# Side chains at the interface of a minibinder with the UL24 homolog

The target was the protein UL24 homolog of Suid alphaherpesvirus 1: MRIPARFRAGIRCHNRFYERLRRDPSAYGESLFGLPRETLKKASLTLAFEVNLGVRRPDCVCVVRLGVGPHLCFVIELKTCRFPRNLNTPSKRGQRHEGLCQLRDSARLLAAAVPPGGEEITLVPLLVFVAQRSMRVLDVTRLPCTQTRGNASAMAATVRGLAEYVAGPRR

The starting design was a minibinder of 69 residues: MSEEEKELAIVVFLETLKLIYEDFLKEVKEAKEKLKGKGDPEKAYKDLLKKYKKNTEERIESFIKSLNQ

Structure prediction before any mutation:
Amino acid sequence: MRIPARFRAGIRCHNRFYERLRRDPSAYGESLFGLPRETLKKASLTLAFEVNLGVRRPDCVCVVRLGVGPHLCFVIELKTCRFPRNLNTPSKRGQRHEGLCQLRDSARLLAAAVPPGGEEITLVPLLVFVAQRSMRVLDVTRLPCTQTRGNASAMAATVRGLAEYVAGPRR
Amino acid sequence: MSEEEKELAIVVFLETLKLIYEDFLKEVKEAKEKLKGKGDPEKAYKDLLKKYKKNTEERIESFIKSLNQ
Repeated sequence: MRIPARFRAGIRCHNRFYERLRRDPSAYGESLFGLPRETLKKASLTLAFEVNLGVRRPDCVCVVRLGVGPHLCFVIELKTCRFPRNLNTPSKRGQRHEGLCQLRDSARLLAAAVPPGGEEITLVPLLVFVAQRSMRVLDVTRLPCTQTRGNASAMAATVRGLAEYVAGPRR
Repeated sequence: MSEEEKELAIVVFLETLKLIYEDFLKEVKEAKEKLKGKGDPEKAYKDLLKKYKKNTEERIESFIKSLNQ
């Protein structure tokens, strides 16, 4: 089955985002996560892409662990924008609304999937727009976070086990 | 816990408090829009402030305990 060219470009952009973030989370992560670069370098980071939560499959989940806590868990819905000037068009506002709805569901499902434990974990939902050519972060919209208690190490293992992204299609 | 680990934990903790505060401000803004000319705004704001105070105090106390381990 042949996928239209514009959909293939979106898939490639998602894959480029995943590989860039996987390769160097700290270089990209300040613009995404709002954490200092040194913090991201020293933290225990677990990155999982296309995480199957059942009825939702967020593009990225990143668990940031620092010793006994507090811990952060970012859940990311990724949107791409071919022409950065178009971020505020009616079409992009529609994509933003749909993306925020998907993100709310993903955050709820992820919160329900947190393994039992006593560590403080904050779930931080992000809707992210990136430029297709430059892979530059154009916009980050945050939904309200959720504070919960759980086992951060087990959560990291769980999201990694649910990840469905397979490395680069060009090989 | 080493001093370096404590410093990193403080950074993440302060980010968590910032997120809680930003969420609180959004709740206040939403409550203001919802109550335009209706309901009891004093009670709604007091309830939001009490919730924010309790949540913030719980996070601070939990964090202080974690630093002493």

The site on the target combined a nonpolar surface, including Leu35, Pro36, Leu66, Pro70 and Leu72, with charged and polar strand residues: Glu120, Arg142, Gln147 and Arg149. The binder's first helix laid Leu8, Val11, Val12 and Phe13 against the nonpolar surface, while its Glu22 and Asp23 formed salt bridges with target Arg142. From the second helix, Arg59 and Ser62 reached target Glu120.

All structures and outcomes here are computed predictions, with no affinity measurements behind them. Each mutant was compared with the parent, meaning the best design up to that point, and all substitutions were in the binder.

## The middle of the first helix

Glu15Phe + Lys26Arg was predicted to bind far better than the starting design and became the parent. Binder Glu15 had rested against target Leu35 alone, whereas Phe15 reached Gly34, Leu35, Leu72 and Phe74. Further along the helix, Lys26 had only grazed target Pro144; Arg26 lay against it and hydrogen-bonded to the backbone of Arg142, despite their shared positive charge. Replacing a carboxylate with an aromatic ring in nonpolar surroundings plausibly explained much of the gain, but this mutant did not separate the two substitutions.

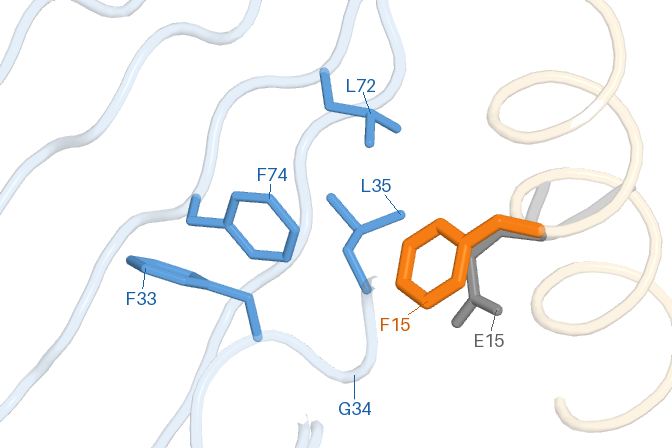
Glu15Phe is shown with the old side chain in gray, the new one in orange, and target Phe33, Gly34, Leu35, Leu72 and Phe74 in blue. In every panel, a dashed line is a polar contact in that particular model; a bond that most other predictions lack is treated as absent in the text.

Phe13Leu + Ile20Lys ranked about level with the parent and was not kept. The smaller Leu13 retained little of the phenylalanine's contact with target Pro70. Lys20 extended along target Cys145 and Gln147, where isoleucine had only brushed the latter. A loss and a gain may have cancelled, or neither may have mattered much.

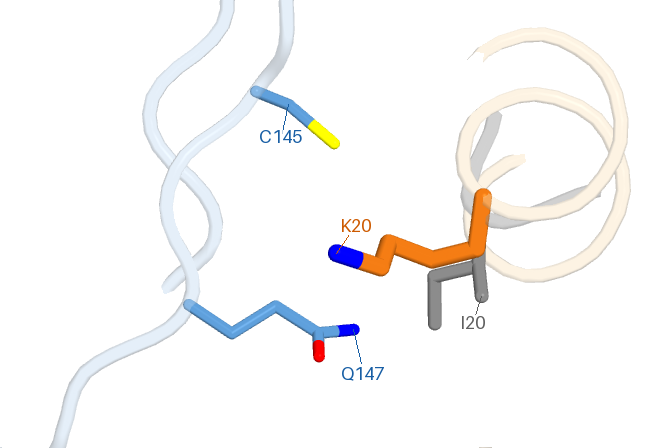
Ile20Lys is shown beside target Cys145 and Gln147.

## The polar strands and neighboring loops

Ser62Gln left predicted binding about the same, and the parent stood. Both serine and the longer glutamine made only marginal contact with target Arg149 from this position on the second helix, so the added reach apparently found no useful partner.

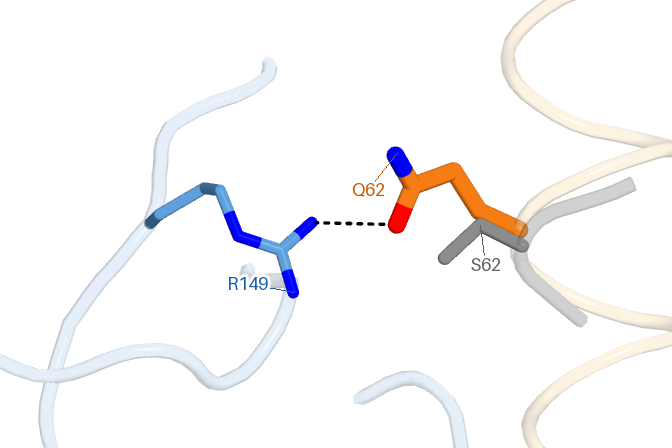
Ser62Gln is shown near target Arg149.

Asp23Pro was predicted to bind far worse and was discarded. From the first helix, Asp23 had formed a salt bridge with target Arg142, rested against Pro144 and hydrogen-bonded to the backbone of Cys145. Proline made no lasting contact with the target, and binder Arg26 also lost its hydrogen bond to Arg142. Because proline lacks the amide hydrogen that a helix needs, local distortion may have compounded the loss of the polar side chain.

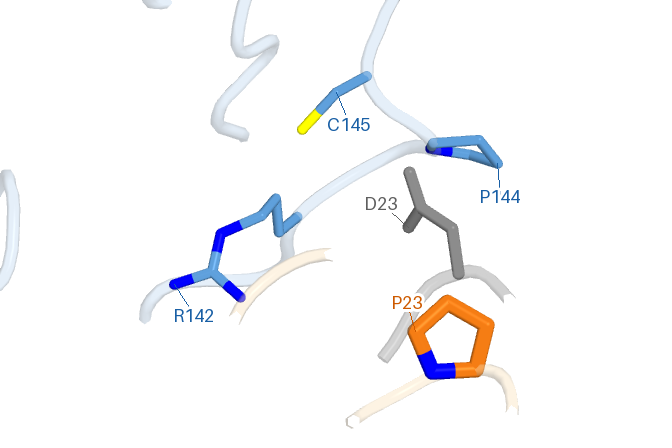
Asp23Pro is shown with target Arg142, Pro144 and Cys145.

With Arg59Tyr + Phe63Trp, the ranking hardly moved, and neither substitution was retained. On the second helix, Tyr59 lay against target Glu120 but gave up the arginine's salt bridge to it and the contact with Gln147. Trp63 met target Pro70, as phenylalanine had. The salt bridge seemed dispensable here, although a hydrogen bond gained between binder Ser62 and target Glu120 may have compensated.

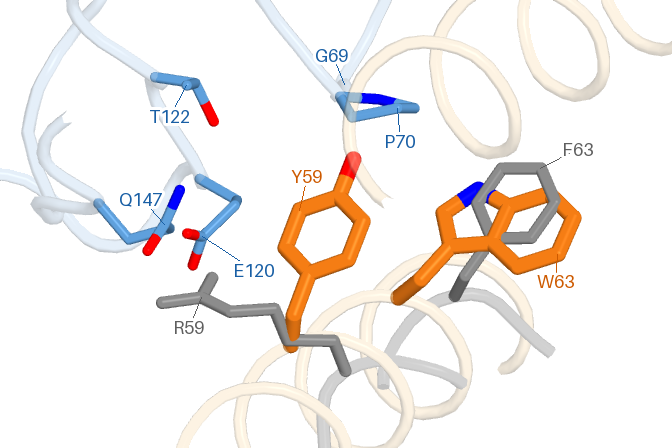
Arg59Tyr + Phe63Trp is shown among target Gly69, Pro70, Glu120, Thr122 and Gln147.

Glu22Arg + Ser62Lys was expected neither to help nor to hurt, and was set aside. Reversing the charge at binder position 22 removed a salt bridge to target Arg142, while Lys62 placed a positive charge near target Arg149. Both changes looked electrostatically unfavorable, so the contacts did not explain the tolerance.

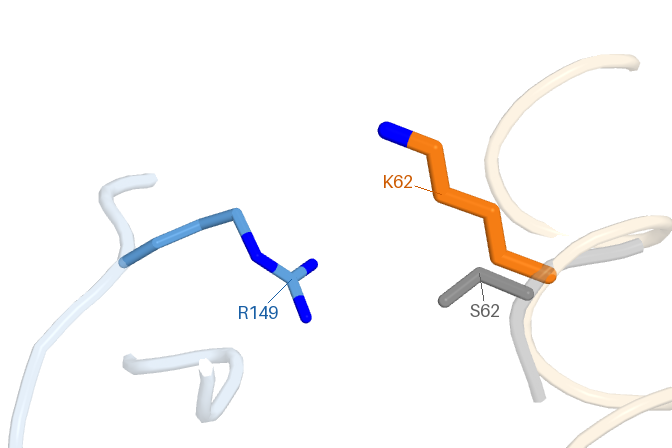
Ser62Lys is shown next to target Arg149.

Asp23Leu weakened predicted binding, and the parent kept its aspartate. Leucine suits a helix, but its side chain can form neither salt bridges nor hydrogen bonds, and it merely skimmed target Pro144 and Cys145. Hydrogen bonds to target Arg142 from binder Arg26 and the Leu19 backbone also disappeared. This suggested that position 23 needed polar chemistry as well as an intact helix.

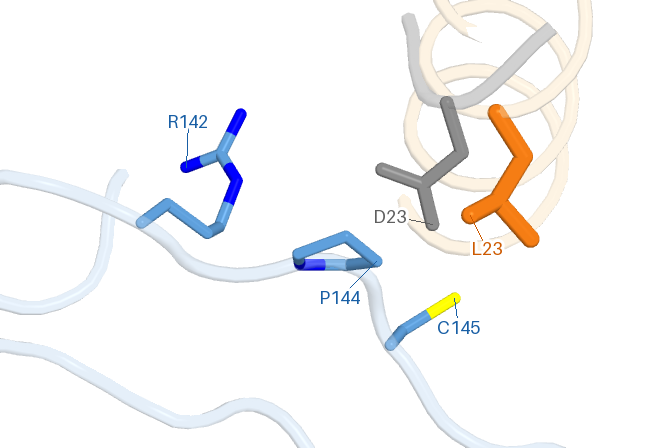
Asp23Leu is shown facing target Arg142, Pro144 and Cys145.

## The surface around target Leu72

Glu4Ile + Phe15Leu ranked lower than the parent and was dropped. Near the start of the first helix, Ile4 could not maintain the glutamate's salt bridge to target Lys42. Leu15 still met target Leu35 but no longer spanned Gly34, Leu72 and Phe74. The result fitted the idea that this patch favored a broad ring over a smaller hydrophobic group, though the lost salt bridge could also have contributed.

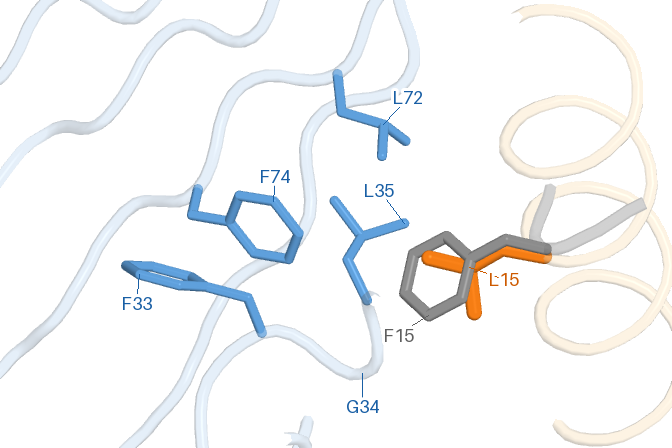
Phe15Leu is shown against target Phe33, Gly34, Leu35, Leu72 and Phe74.

Thr16Ile + Arg59Tyr was predicted to bind about as well as the parent, which stayed in place. Thr16, on the first helix, had been at the limit of contact with target Leu72 and Thr122; isoleucine settled against both and against Pro70. Tyr59 meanwhile lost the salt bridge to target Glu120 and made only glancing contacts. The extra nonpolar contact thus brought no net benefit in this pairing.

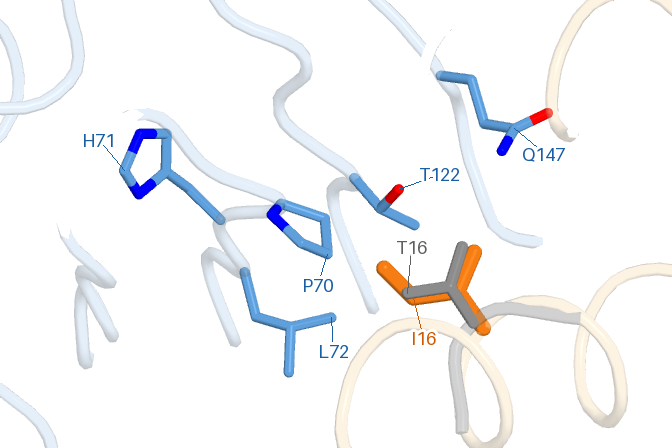
Thr16Ile is shown with target Pro70, His71, Leu72, Thr122 and Gln147.

## The loops at target Pro144 and Pro70

Arg26Met made no appreciable difference to predicted binding and was not adopted. Methionine lay along target Arg142 and Pro144, giving up the hydrogen bond to the Arg142 backbone but also removing a close approach of positive charges. Either those effects balanced, or the hydrogen bond was worth little.

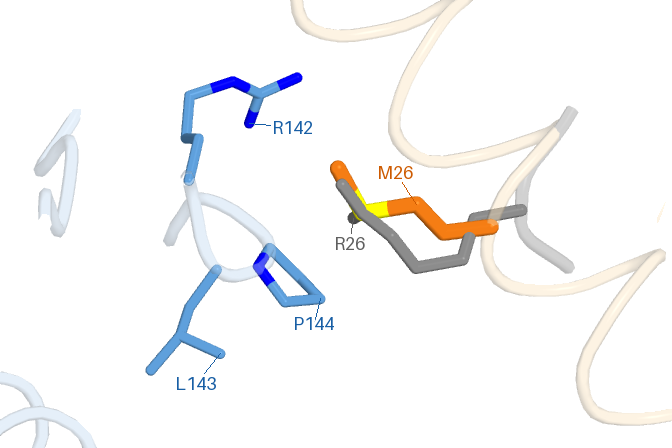
Arg26Met is shown alongside target Arg142, Leu143 and Pro144.

Asp23Arg ranked about the same as the parent and did not replace it. The charge reversal eliminated the salt bridge to target Arg142, and binder Leu19 and Arg26 lost their hydrogen bonds to that residue. Arginine nevertheless preserved the contact with target Pro144 and the hydrogen bond to the Cys145 backbone, and added a hydrogen bond to Gln147. Set beside proline and leucine, it suggested that hydrogen bonding to this loop mattered more than negative charge.

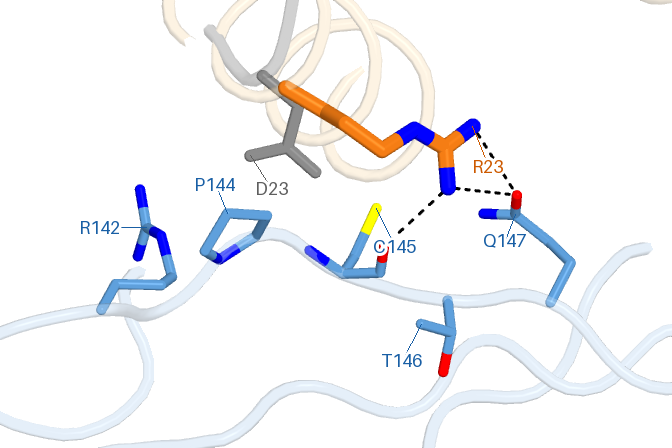
Asp23Arg is shown with target Arg142, Pro144, Cys145, Thr146 and Gln147.

For Phe13Met, predicted binding was essentially unchanged, so phenylalanine stayed. The flexible, nonpolar methionine took over the ring's contact with target Pro70. An aromatic side chain did not appear necessary at this position.

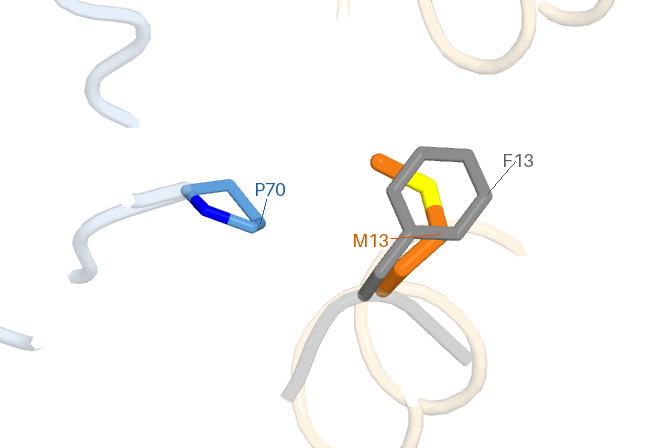
Phe13Met is shown beside target Pro70.

Arg26Trp was expected to have little effect and was not carried forward. The indole ring leaned on target Pro144, while both the backbone hydrogen bond and the like-charge pairing with Arg142 vanished. Arginine, methionine and tryptophan had now proved interchangeable in the predictions, perhaps because each could cover the proline.

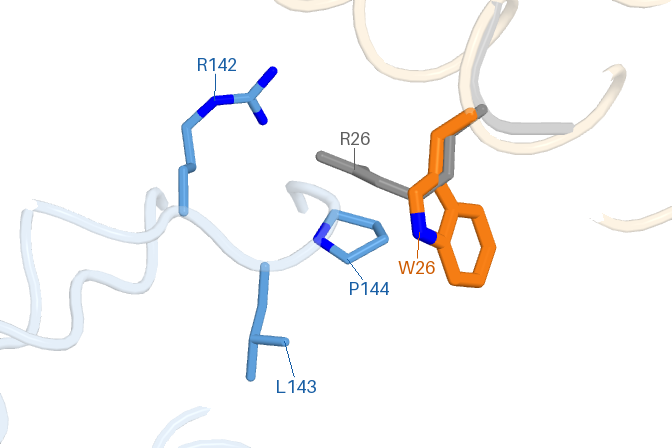
Arg26Trp is shown near target Arg142, Leu143 and Pro144.

Asp23Phe + Arg26Lys made predicted binding far weaker and was rejected. Phe23 touched target Pro144 but supplied neither the salt bridge to Arg142 nor the hydrogen bond to Cys145. Lys26, a return to the starting residue, had no persistent partner on the target. The result agreed with a need for hydrogen bonding at position 23, although the cost could not be divided between the substitutions.

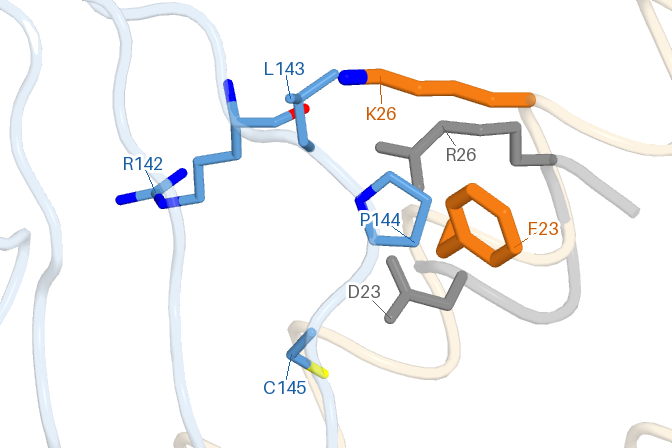
Asp23Phe + Arg26Lys is shown opposite target Arg142, Leu143, Pro144 and Cys145.

## The loop at target Val68 and its surroundings

Ala9Gly was predicted to bind better, and this mutant became the parent. Ala9, on the first helix, had lightly brushed target Leu66, Gly69 and Pro70; glycine was similarly peripheral to Leu66, Val68 and Pro70. Elsewhere, binder Arg59 settled against target Glu120 and drew near Arg149, binder Ser62 gained a hydrogen bond to Glu120, and binder Arg26 lost contact with target Pro144.

Glycine usually destabilizes a helix, and the local contacts did not explain the gain. Removing the methyl group may have let the binder sit slightly differently. The Ser62 hydrogen bond was unlikely to be the whole reason, since it had also appeared in mutants that ranked no higher.

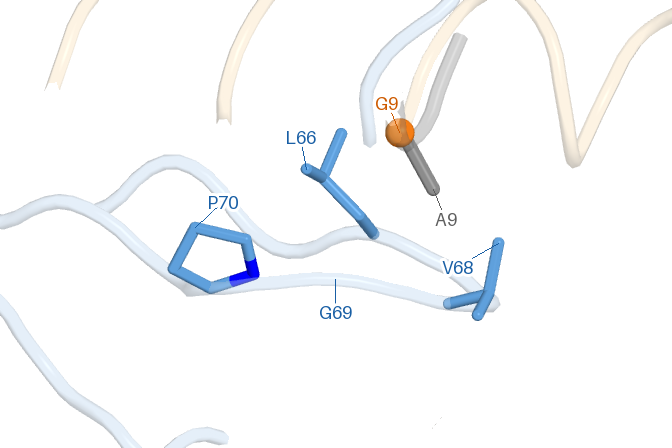
Ala9Gly is shown with target Leu66, Val68, Gly69 and Pro70.

Val11Lys + Thr16Ser was expected to hurt binding relative to the new parent and was not kept. Val11, on the first helix, had made nonpolar contact with target Pro36, whereas lysine only grazed Thr39. Ser16 retained just a faint contact with target Pro70, where threonine had also skirted Leu72, Thr122 and Gln147. Reduced nonpolar contact was a reasonable explanation, but neither substitution was tested alone.

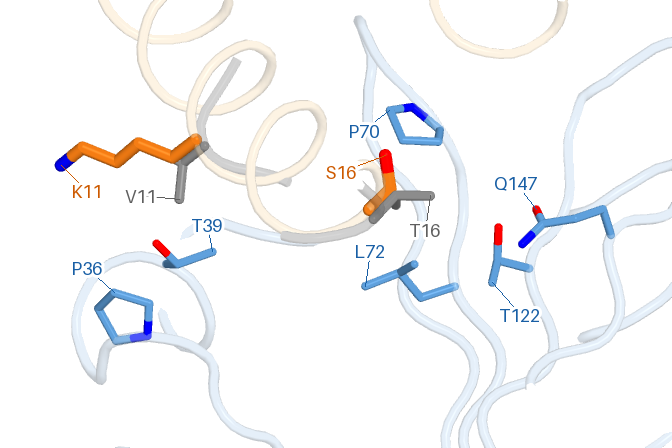
Val11Lys + Thr16Ser is shown among target Pro36, Thr39, Pro70, Leu72, Thr122 and Gln147.

Leu67Phe ranked roughly equal to the parent, which was retained. At the end of the binder's second helix, leucine and phenylalanine each rested on target Val68. The larger ring reached no additional residue, which probably accounted for the lack of change.

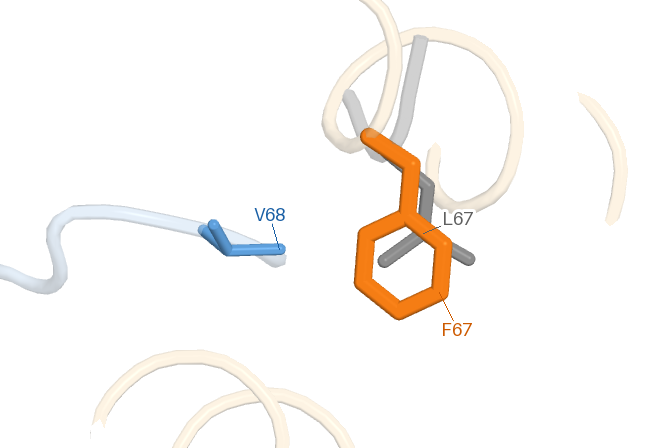
Leu67Phe is shown against target Val68.

Met1Val gave much the same predicted binding and was not taken up. From the loop at the binder's amino terminus, the shorter, branched valine maintained the methionine's contact with target Val68. Either nonpolar shape appeared adequate there.

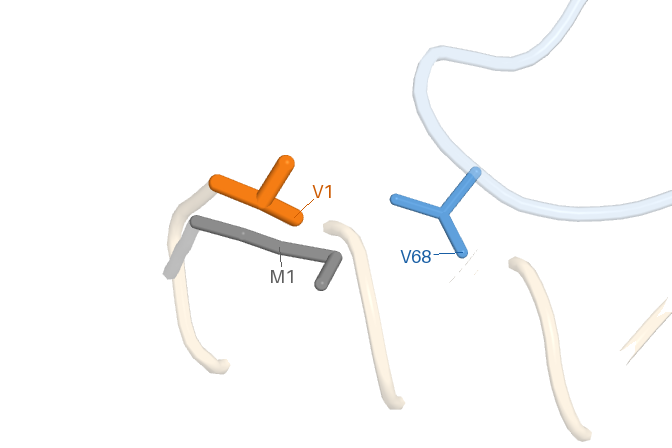
Met1Val is shown next to target Val68.

## The interface as a whole

The best design carried Ala9Gly + Glu15Phe + Lys26Arg. It ranked far higher than the starting design, and its interface was predicted with confidence.

Its sequence was: MSEEEKELGIVVFLFTLKLIYEDFLREVKEAKEKLKGKGDPEKAYKDLLKKYKKNTEERIESFIKSLNQ

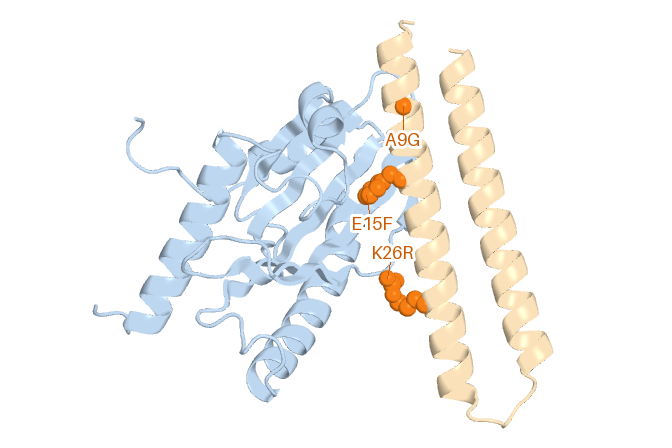
The final complex is shown with the target in pale blue, the binder in pale orange, and the side chains that differ from the start as orange spheres.

The predictions favored a first helix that joined nonpolar contact at one end to hydrogen bonding at the other. Binder Leu8, Val11 and Val12 covered the surface around target Pro36, Leu66 and Leu72, and Leu19 lay against target Val124, Arg142 and Cys145. At position 15, the preferred side chain was an aromatic ring spanning target Gly34, Leu35, Leu72 and Phe74, though that evidence came from paired substitutions. Position 23 appeared to need a side chain that could hydrogen-bond to the target Cys145 backbone, as aspartate and arginine both did. Glycine was favored over alanine at position 9, for reasons that remained uncertain.

Other binder positions allowed more freedom. Arginine, methionine and tryptophan all served at position 26, and alternative nonpolar residues were tolerated at 1, 13, 63 and 67. The salt bridges from positions 22 and 59 could each be lost without evident cost in the pairings tried.

The predictions argued most directly against proline or leucine at position 23. They also disfavored Asp23Phe + Arg26Lys, Glu4Ile + Phe15Leu and Val11Lys + Thr16Ser. A binder following these preferences would keep a hydrogen-bonding residue at 23, a broad ring at 15 and a nonpolar side chain at 11.